Substitutions in a minibinder against a Bacillaceae SCP2 domain-containing protein

The target is an SCP2 domain-containing protein from Bacillaceae.

Target sequence: MIIEKLTKLKHQIEVREDLLPLCNDKRLKVFIEWGDAHFDLHIDRSSLTTPASKPYGILHIRTDEQTLQELLDGEVQLRSIRKQQVVDGDYQHILLVEALLFLGGKGSL

Starting binder sequence: SSARERELLAFLDSIDEEDRRLEREGKLSKEGMRKFRKTAREFRRILEALIRKGRREAARAAANQ

Co-folded model of the target and the binder:
């Protein structure tokens, strides 16, 4: 179930020590849509020098259920779907989310 | 595991390949390239450390057999 996998990933981003350094000093909202469904993923690891009121980066992903399943299973890369699906945001954020999907979907070391 | 290490190394190679592609295509601003490269260096440092940790753990497991 896609919602279950996204919820698991959201939790792993918050607790896994191998994922935490990737999110350091990142403030990013990821809006994921497929069909009529959506999921919001927030990454907020502000440092002492980054005030809580600083705007988040925004990444929009609009795709279909099959493609999203393949992304979550690590079968395709977020960078590779940009021609077929809407992936809108700064490239640094696309790379971050791709790394989180890859590492989170494959389990920990 | 060596399978996980191979996946991590492949991911790092794909980032290097992407840097070359972005440079060739020139589609990112100078600031965009700077941010990408900063993020890529950060990821390299972190993922290489994970690979080294995995190699040490595999070596210990082999020595204990």
């Amino acid at each position: 179930m896609i919602i279950e996998k996204l919820t698991k990933l959201k939790h792993q981003i918050e607790v896994r020590e191998d994922l935490l350094p990737l999110c350091n000093d990142k403030r990013l909202k990821v809006f994921i849509e497929w069909g009529d469904a959506h999921f919001d993923l927030h990454i907020d690891r502000s440092s002492l020098t980054t005030p809580a009121s600083k705007p988040y980066g925004i990444l929009h992903i609009r795709t279909d259920e099959q493609t999203l399943q393949e992304l979550l299973d690590g079968e395709v890369q977020l960078r590779s779907i940009r021609k077929q699906q809407v992936v809108d945001g700064d490239y640094q954020h696309i790379l971050l989310v791709e790394a989180l999907l890859f590492l989170g979907g494959k389990g920990s070391l | 595991s060596s399978a996980r290490e191979r996946e991590l190394l492949a991911f790092l190679d794909s980032i290097d390949e992407e840097d070359r592609r972005l440079e060739r295509e020139g589609k990112l601003s100078k600031e965009g390239m700077r941010k990408f490269r900063k993020t890529a260096r950060e990821f390299r440092r972190i993922l290489e450390a994970l690979i080294r940790k995995g190699r040490r753990e595999a070596a210990r497991a082999a020595a204990n057999q």

Every structure and binding outcome described here is a computational prediction rather than a measurement.

1. The starting design is the first parent. This candidate has valine in place of binder Leu22, which touches target Tyr91, and serine in place of Phe43, which lies against target Leu22, Leu95, Leu96 and Ala99. Predicted affinity falls, and the parent is kept. No reliable bound arrangement emerges. A small polar serine probably covers the hydrophobic patch poorly, but the two substitutions cannot be judged separately.

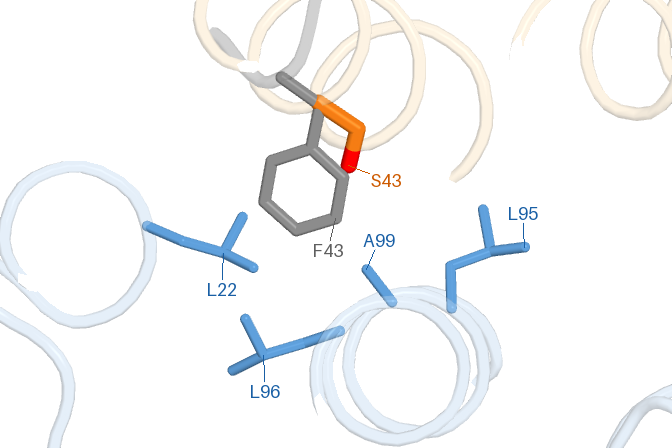
Serine (orange) in place of binder Phe43 (gray), with target Leu22, Leu95, Leu96 and Ala99 in blue. Dashes in these pictures mark polar contacts in a single prediction; only those that persist from model to model count as bonds in the text.

2. Leucine in place of Lys35 is paired with isoleucine in place of Phe43, both on the binder's second helix. The lysine touches target Gln92, and the phenylalanine covers the hydrophobic patch just described. The predicted gain is large, and this candidate becomes the parent. Leu35 still meets Gln92, while Ile43 contacts target Leu22, Leu95 and Ala99. Elsewhere, binder Thr39 picks up target Leu96, binder Leu8 reaches target Phe102, and binder Arg21 hydrogen bonds to target Tyr91. The helices may be settling more favorably, through either substitution or both.

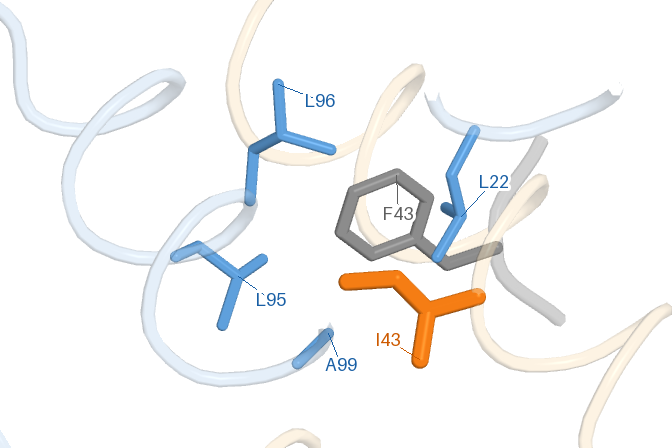
Isoleucine in place of binder Phe43, with target Leu22, Leu95, Leu96 and Ala99.

3. The next candidate has tyrosine in place of Arg4, which grazes target Leu109, and methionine in place of Phe36, which rests on target Tyr91 and Leu95. Predicted affinity is essentially unchanged, so the parent stays. Tyr4 lies more fully against Leu109, and Met36 keeps both partners of the phenylalanine. However, binder Arg21 loses its hydrogen bond to Tyr91 and binder Thr39 its contact with Leu95, so gains and losses may cancel.

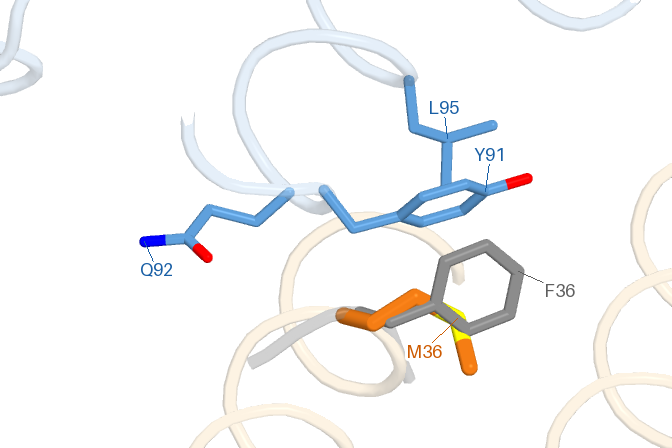
Methionine in place of binder Phe36, beside target Tyr91, Gln92 and Leu95.

4. Leucine in place of Phe36 alters the same contact with target Tyr91 and Leu95, this time alone. The candidate is level with the parent by the score and is not adopted. Leu36 reaches both residues, although binder Thr39 again loses Leu95. The position appears to accept a sizable hydrophobic side chain with or without a ring.

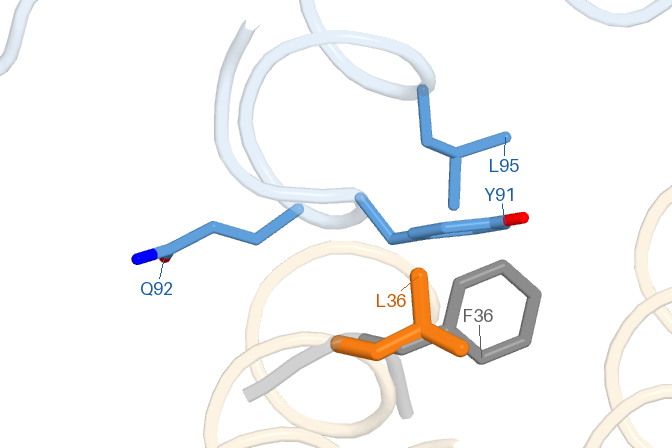
Leucine in place of binder Phe36, beside target Tyr91, Gln92 and Leu95.

5. Farther along the second helix, tryptophan goes in place of Leu50, which only brushes target Leu103. There is no clear predicted gain or loss, and the parent stands. The broad ring spans target Asp18, Leu103 and Leu109, yet the added contact brings no evident benefit.

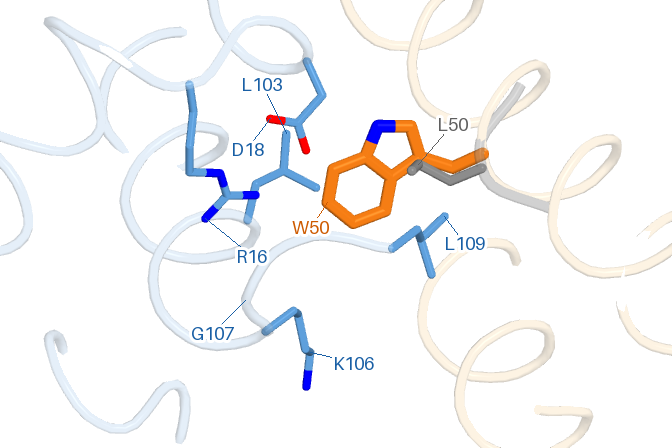
Tryptophan in place of binder Leu50, with target residues including Asp18, Leu103 and Leu109.

6. This candidate carries methionine in place of both Leu35, which touches target Gln92, and Ile43, which touches target Leu22, Leu95 and Ala99. The pair is predicted to diminish binding greatly and is discarded. The binder cannot be placed on the target with confidence, so there are no new contacts to read. A long, flexible methionine may fit less well than a compact, branched side chain, though either position could be responsible.

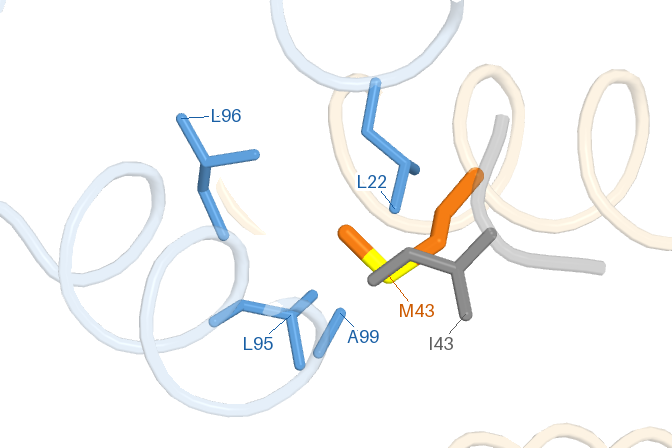
Methionine in place of binder Ile43, with target Leu22, Leu95, Leu96 and Ala99.

7. On the first helix, tyrosine goes in place of binder Leu22, which leans on target Tyr91. Predicted affinity falls sharply, and the leucine is retained. Tyr22 still contacts Tyr91, but the hydrogen bond from binder Arg21 to that residue disappears. Candidate 3 loses the same bond without a net penalty, so the contacts do not fully explain this result. Crowding by the larger ring is one possibility.

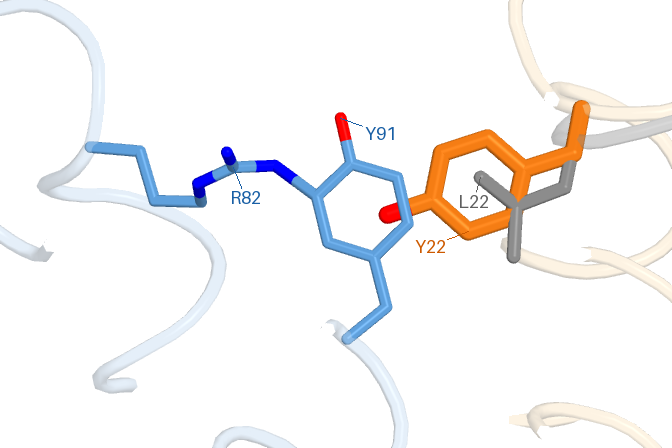
Tyrosine in place of binder Leu22, near target Arg82 and Tyr91.

8. Aspartate in place of Glu18 shortens a first-helix side chain that lies against target Arg79 and Tyr91, forming a salt bridge with the former and a hydrogen bond with the latter. The substitution is expected to enhance affinity and is carried into the new parent. Binder Asp18 preserves both polar interactions and the packing with Tyr91, giving up only the packing with Arg79. With one fewer rotatable bond, aspartate may make the same links at a lower cost in flexibility.

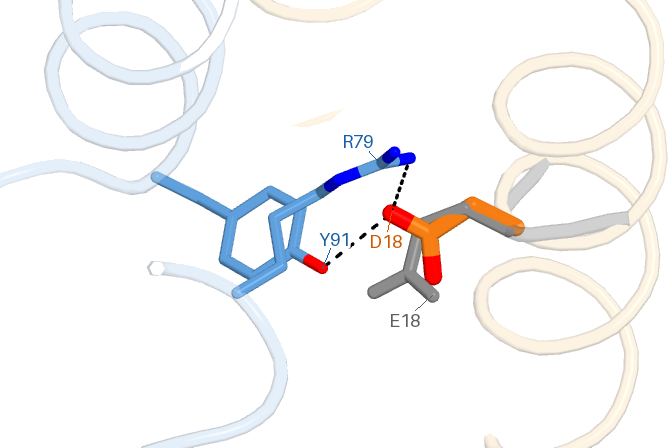
Aspartate in place of binder Glu18, with target Arg79 and Tyr91.

9. Valine now goes in place of binder Asp18, the polar partner of target Arg79 and Tyr91. The candidate is inferior by the score, and the aspartate stays. Val18 touches both residues, but its side chain can form neither the salt bridge nor the hydrogen bond. Those losses probably outweigh a new contact between binder Glu7 and target Lys106.

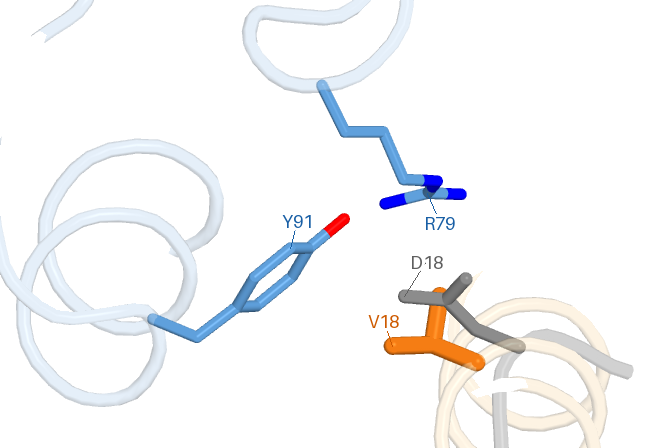
Valine in place of binder Asp18, with target Arg79 and Tyr91.

10. The second helix receives valine in place of Thr39, which contacts target Leu95 and Leu96, and valine in place of Ile46, which contacts target Pro21 and Leu22. Predicted affinity rises, making this candidate the parent. Val39 holds both leucines and adds target Gln92, while Val46 keeps the partners of the isoleucine. Exchanging threonine's hydroxyl for a methyl group plausibly suits the leucine surface, but neither substitution is tested alone.

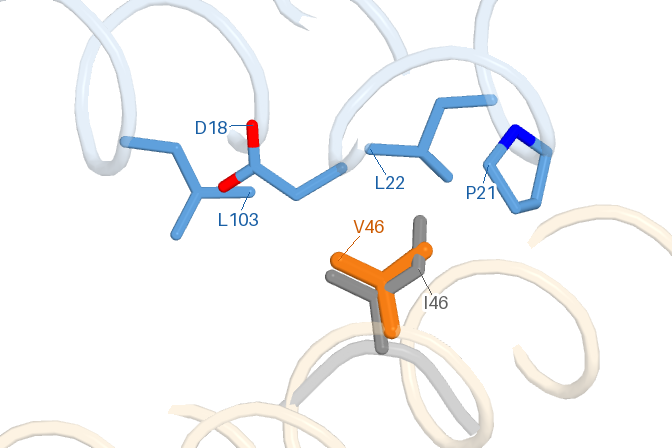
Valine in place of binder Ile46, with target Asp18, Pro21, Leu22 and Leu103.

11. Tyrosine in place of Leu35 accompanies aspartate in place of Glu42. The leucine touches target Gln92, and the glutamate forms a salt bridge with target Lys26. Predicted binding holds steady, and the parent is unchanged. Tyr35 still meets Gln92, Asp42 keeps the bridge and adds contact with target Leu22, and binder Arg45 reaches target Pro21. Both sites seem to tolerate a change of size that preserves their interactions.

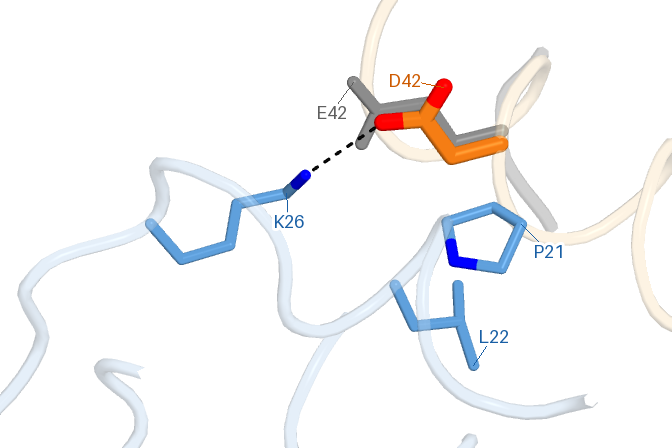
Aspartate in place of binder Glu42, near target Pro21, Leu22 and Lys26.

12. This candidate has tyrosine in place of Leu8, a first-helix neighbor of target Phe102, and methionine in place of Ile43, which sits on target Leu22, Leu95 and Ala99. A large predicted loss follows, and neither is kept. Both new residues retain those partners, but other contacts shift. Binder Leu47 leaves target Leu103, binder Leu50 takes over from Arg4 at target Leu109, and binder Glu42 meets target Pro21 and Leu22. Met43, shared with candidate 6, may be changing how the helix sits.

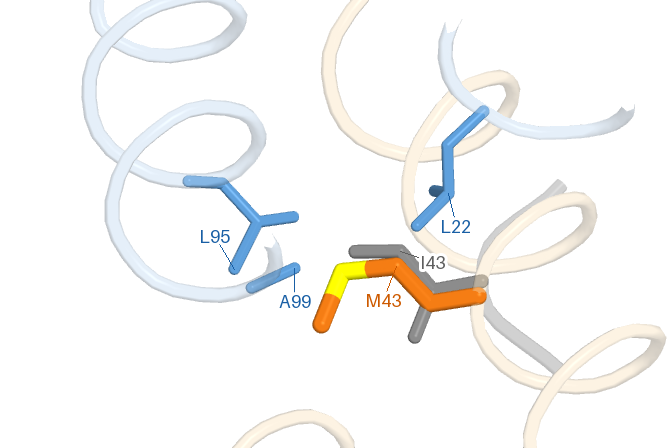
Methionine in place of binder Ile43, with target Leu22, Leu95 and Ala99.

13. Tyrosine in place of Leu8, next to target Phe102, is now combined with histidine in place of Leu50, which lightly touches target Asp18 and Leu103. The candidate is about equal by the score, so the parent remains. Tyr8 stays against Phe102, and His50 hydrogen bonds to target Asp18. Binder Lys53 gains contact with target Leu109 as binder Arg4 loses it. Tyr8 thus appears tolerable, which strengthens the suspicion of Met43 in candidate 12.

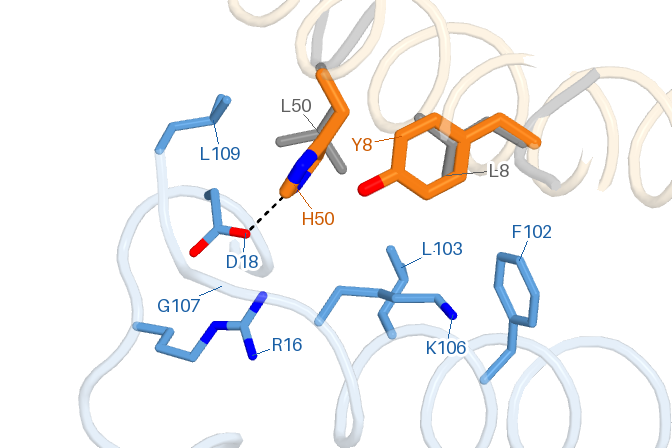
Histidine in place of binder Leu50 and tyrosine in place of binder Leu8, with target residues including Asp18, Phe102 and Leu109.

14. Phenylalanine in place of Leu8 changes only the residue facing target Phe102. Expected affinity is much the same, and the parent is kept. Phe8 extends from Phe102 to target Leu103 and Leu109, and binder Glu7 also meets Phe102. Leucine apparently supplies as much hydrophobic contact as is useful here.

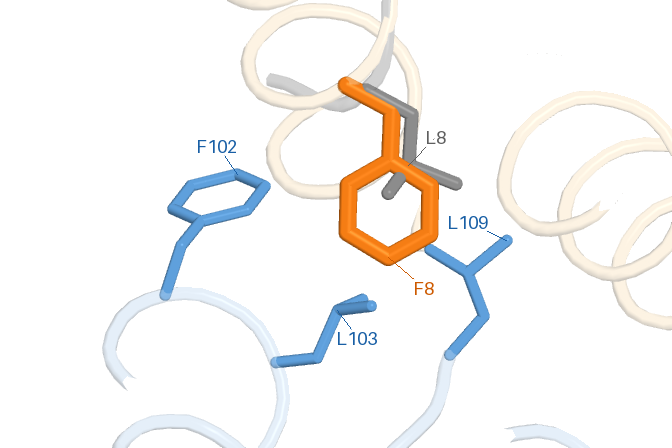
Phenylalanine in place of binder Leu8, with target Phe102, Leu103 and Leu109.

15. Methionine goes in place of Phe11, which covers target Glu98, Ala99 and Phe102, and serine in place of binder Asp18, which links target Arg79 and Tyr91. Together they are expected to reduce affinity, and both are set aside. Met11 keeps the partners of the phenylalanine. Ser18 hydrogen bonds to Arg79 but loses the salt bridge and the hold on Tyr91, while binder Ile15 parts from target Leu95. The missing charge is a likely contributor, as in candidate 9, although Met11 may also matter.

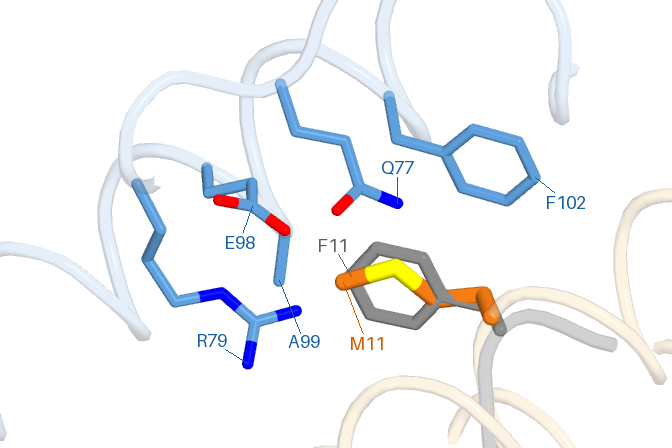
Methionine in place of binder Phe11, with target residues including Glu98, Ala99 and Phe102.

16. Tyrosine in place of Leu50 enlarges a side chain that just reaches target Asp18 and Leu103. Predicted affinity hardly moves, and the leucine stays. Tyr50 hydrogen bonds to target Arg16 and Asp18 and lies against target Asp18, Leu103 and Leu109. As with tryptophan and histidine, the new interactions may only repay the cost of displacing water and fixing the side chain in position.

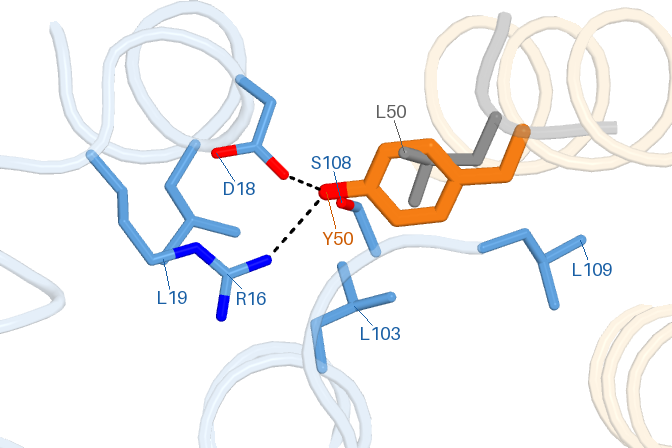
Tyrosine in place of binder Leu50, with target residues including Arg16, Asp18, Leu103 and Leu109.

17. Phenylalanine in place of Ile43 returns the starting residue to the site contacting target Leu22, Leu95 and Ala99. This candidate is far inferior by the score, and the isoleucine is retained. Phe43 keeps target Leu22 and Ala99 but trades Leu95 for Leu103. Binder Phe11, Val39 and Leu47 lose target Ala99, Gln92 and Leu103, respectively, suggesting that the bulky ring disturbs the fit of both helices. This single substitution also supports a role for Ile43 in the predicted gain of candidate 2.

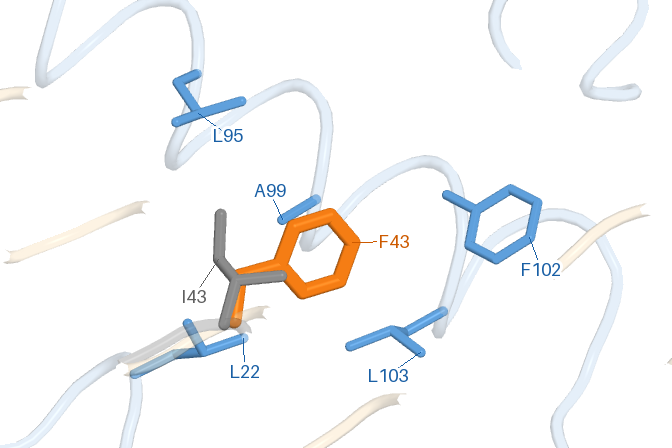
Phenylalanine in place of binder Ile43, with target Leu22, Leu95, Ala99, Phe102 and Leu103.

The best design overall is candidate 10, which differs from the start by Asp18, Leu35, Val39, Ile43 and Val46. It is far superior to the start by the score, and its interface is predicted with confidence.

Final binder sequence: SSARERELLAFLDSIDEDDRRLEREGKLSKEGMRLFRKVAREIRRVLEALIRKGRREAARAAANQ

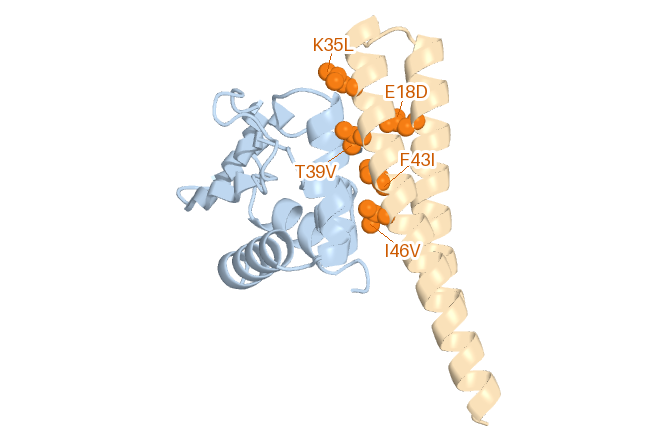
The final complex, with the target in pale blue, the binder in pale orange and side chains that differ from the start as orange spheres.

The predictions favor compact, branched hydrophobic residues along the binder's second helix, facing target Pro21, Leu22, Leu95, Leu96 and Ala99. The clearest preference is isoleucine at position 43. Phenylalanine there brings a large predicted loss, and every candidate with methionine or serine there is also inferior, though each carries another substitution. Valines at 39 and 46 are favored as a pair, and position 36 accepts phenylalanine, leucine or methionine.

On the first helix, the predictions favor a short acidic residue at position 18 to engage target Arg79 and Tyr91. Aspartate is preferred to glutamate, and the uncharged replacements tried are best avoided. Binder position 22 is best left as leucine against Tyr91, with tyrosine strongly disfavored. The favored design also keeps Phe11 over target Ala99 and Phe102, and an acid at 42 opposite target Lys26. Aromatic residues at binder positions 4, 8, 35 and 50 offer no clear predicted gain, even where they add contacts, so a close fit at the center appears to matter more than a wider interface.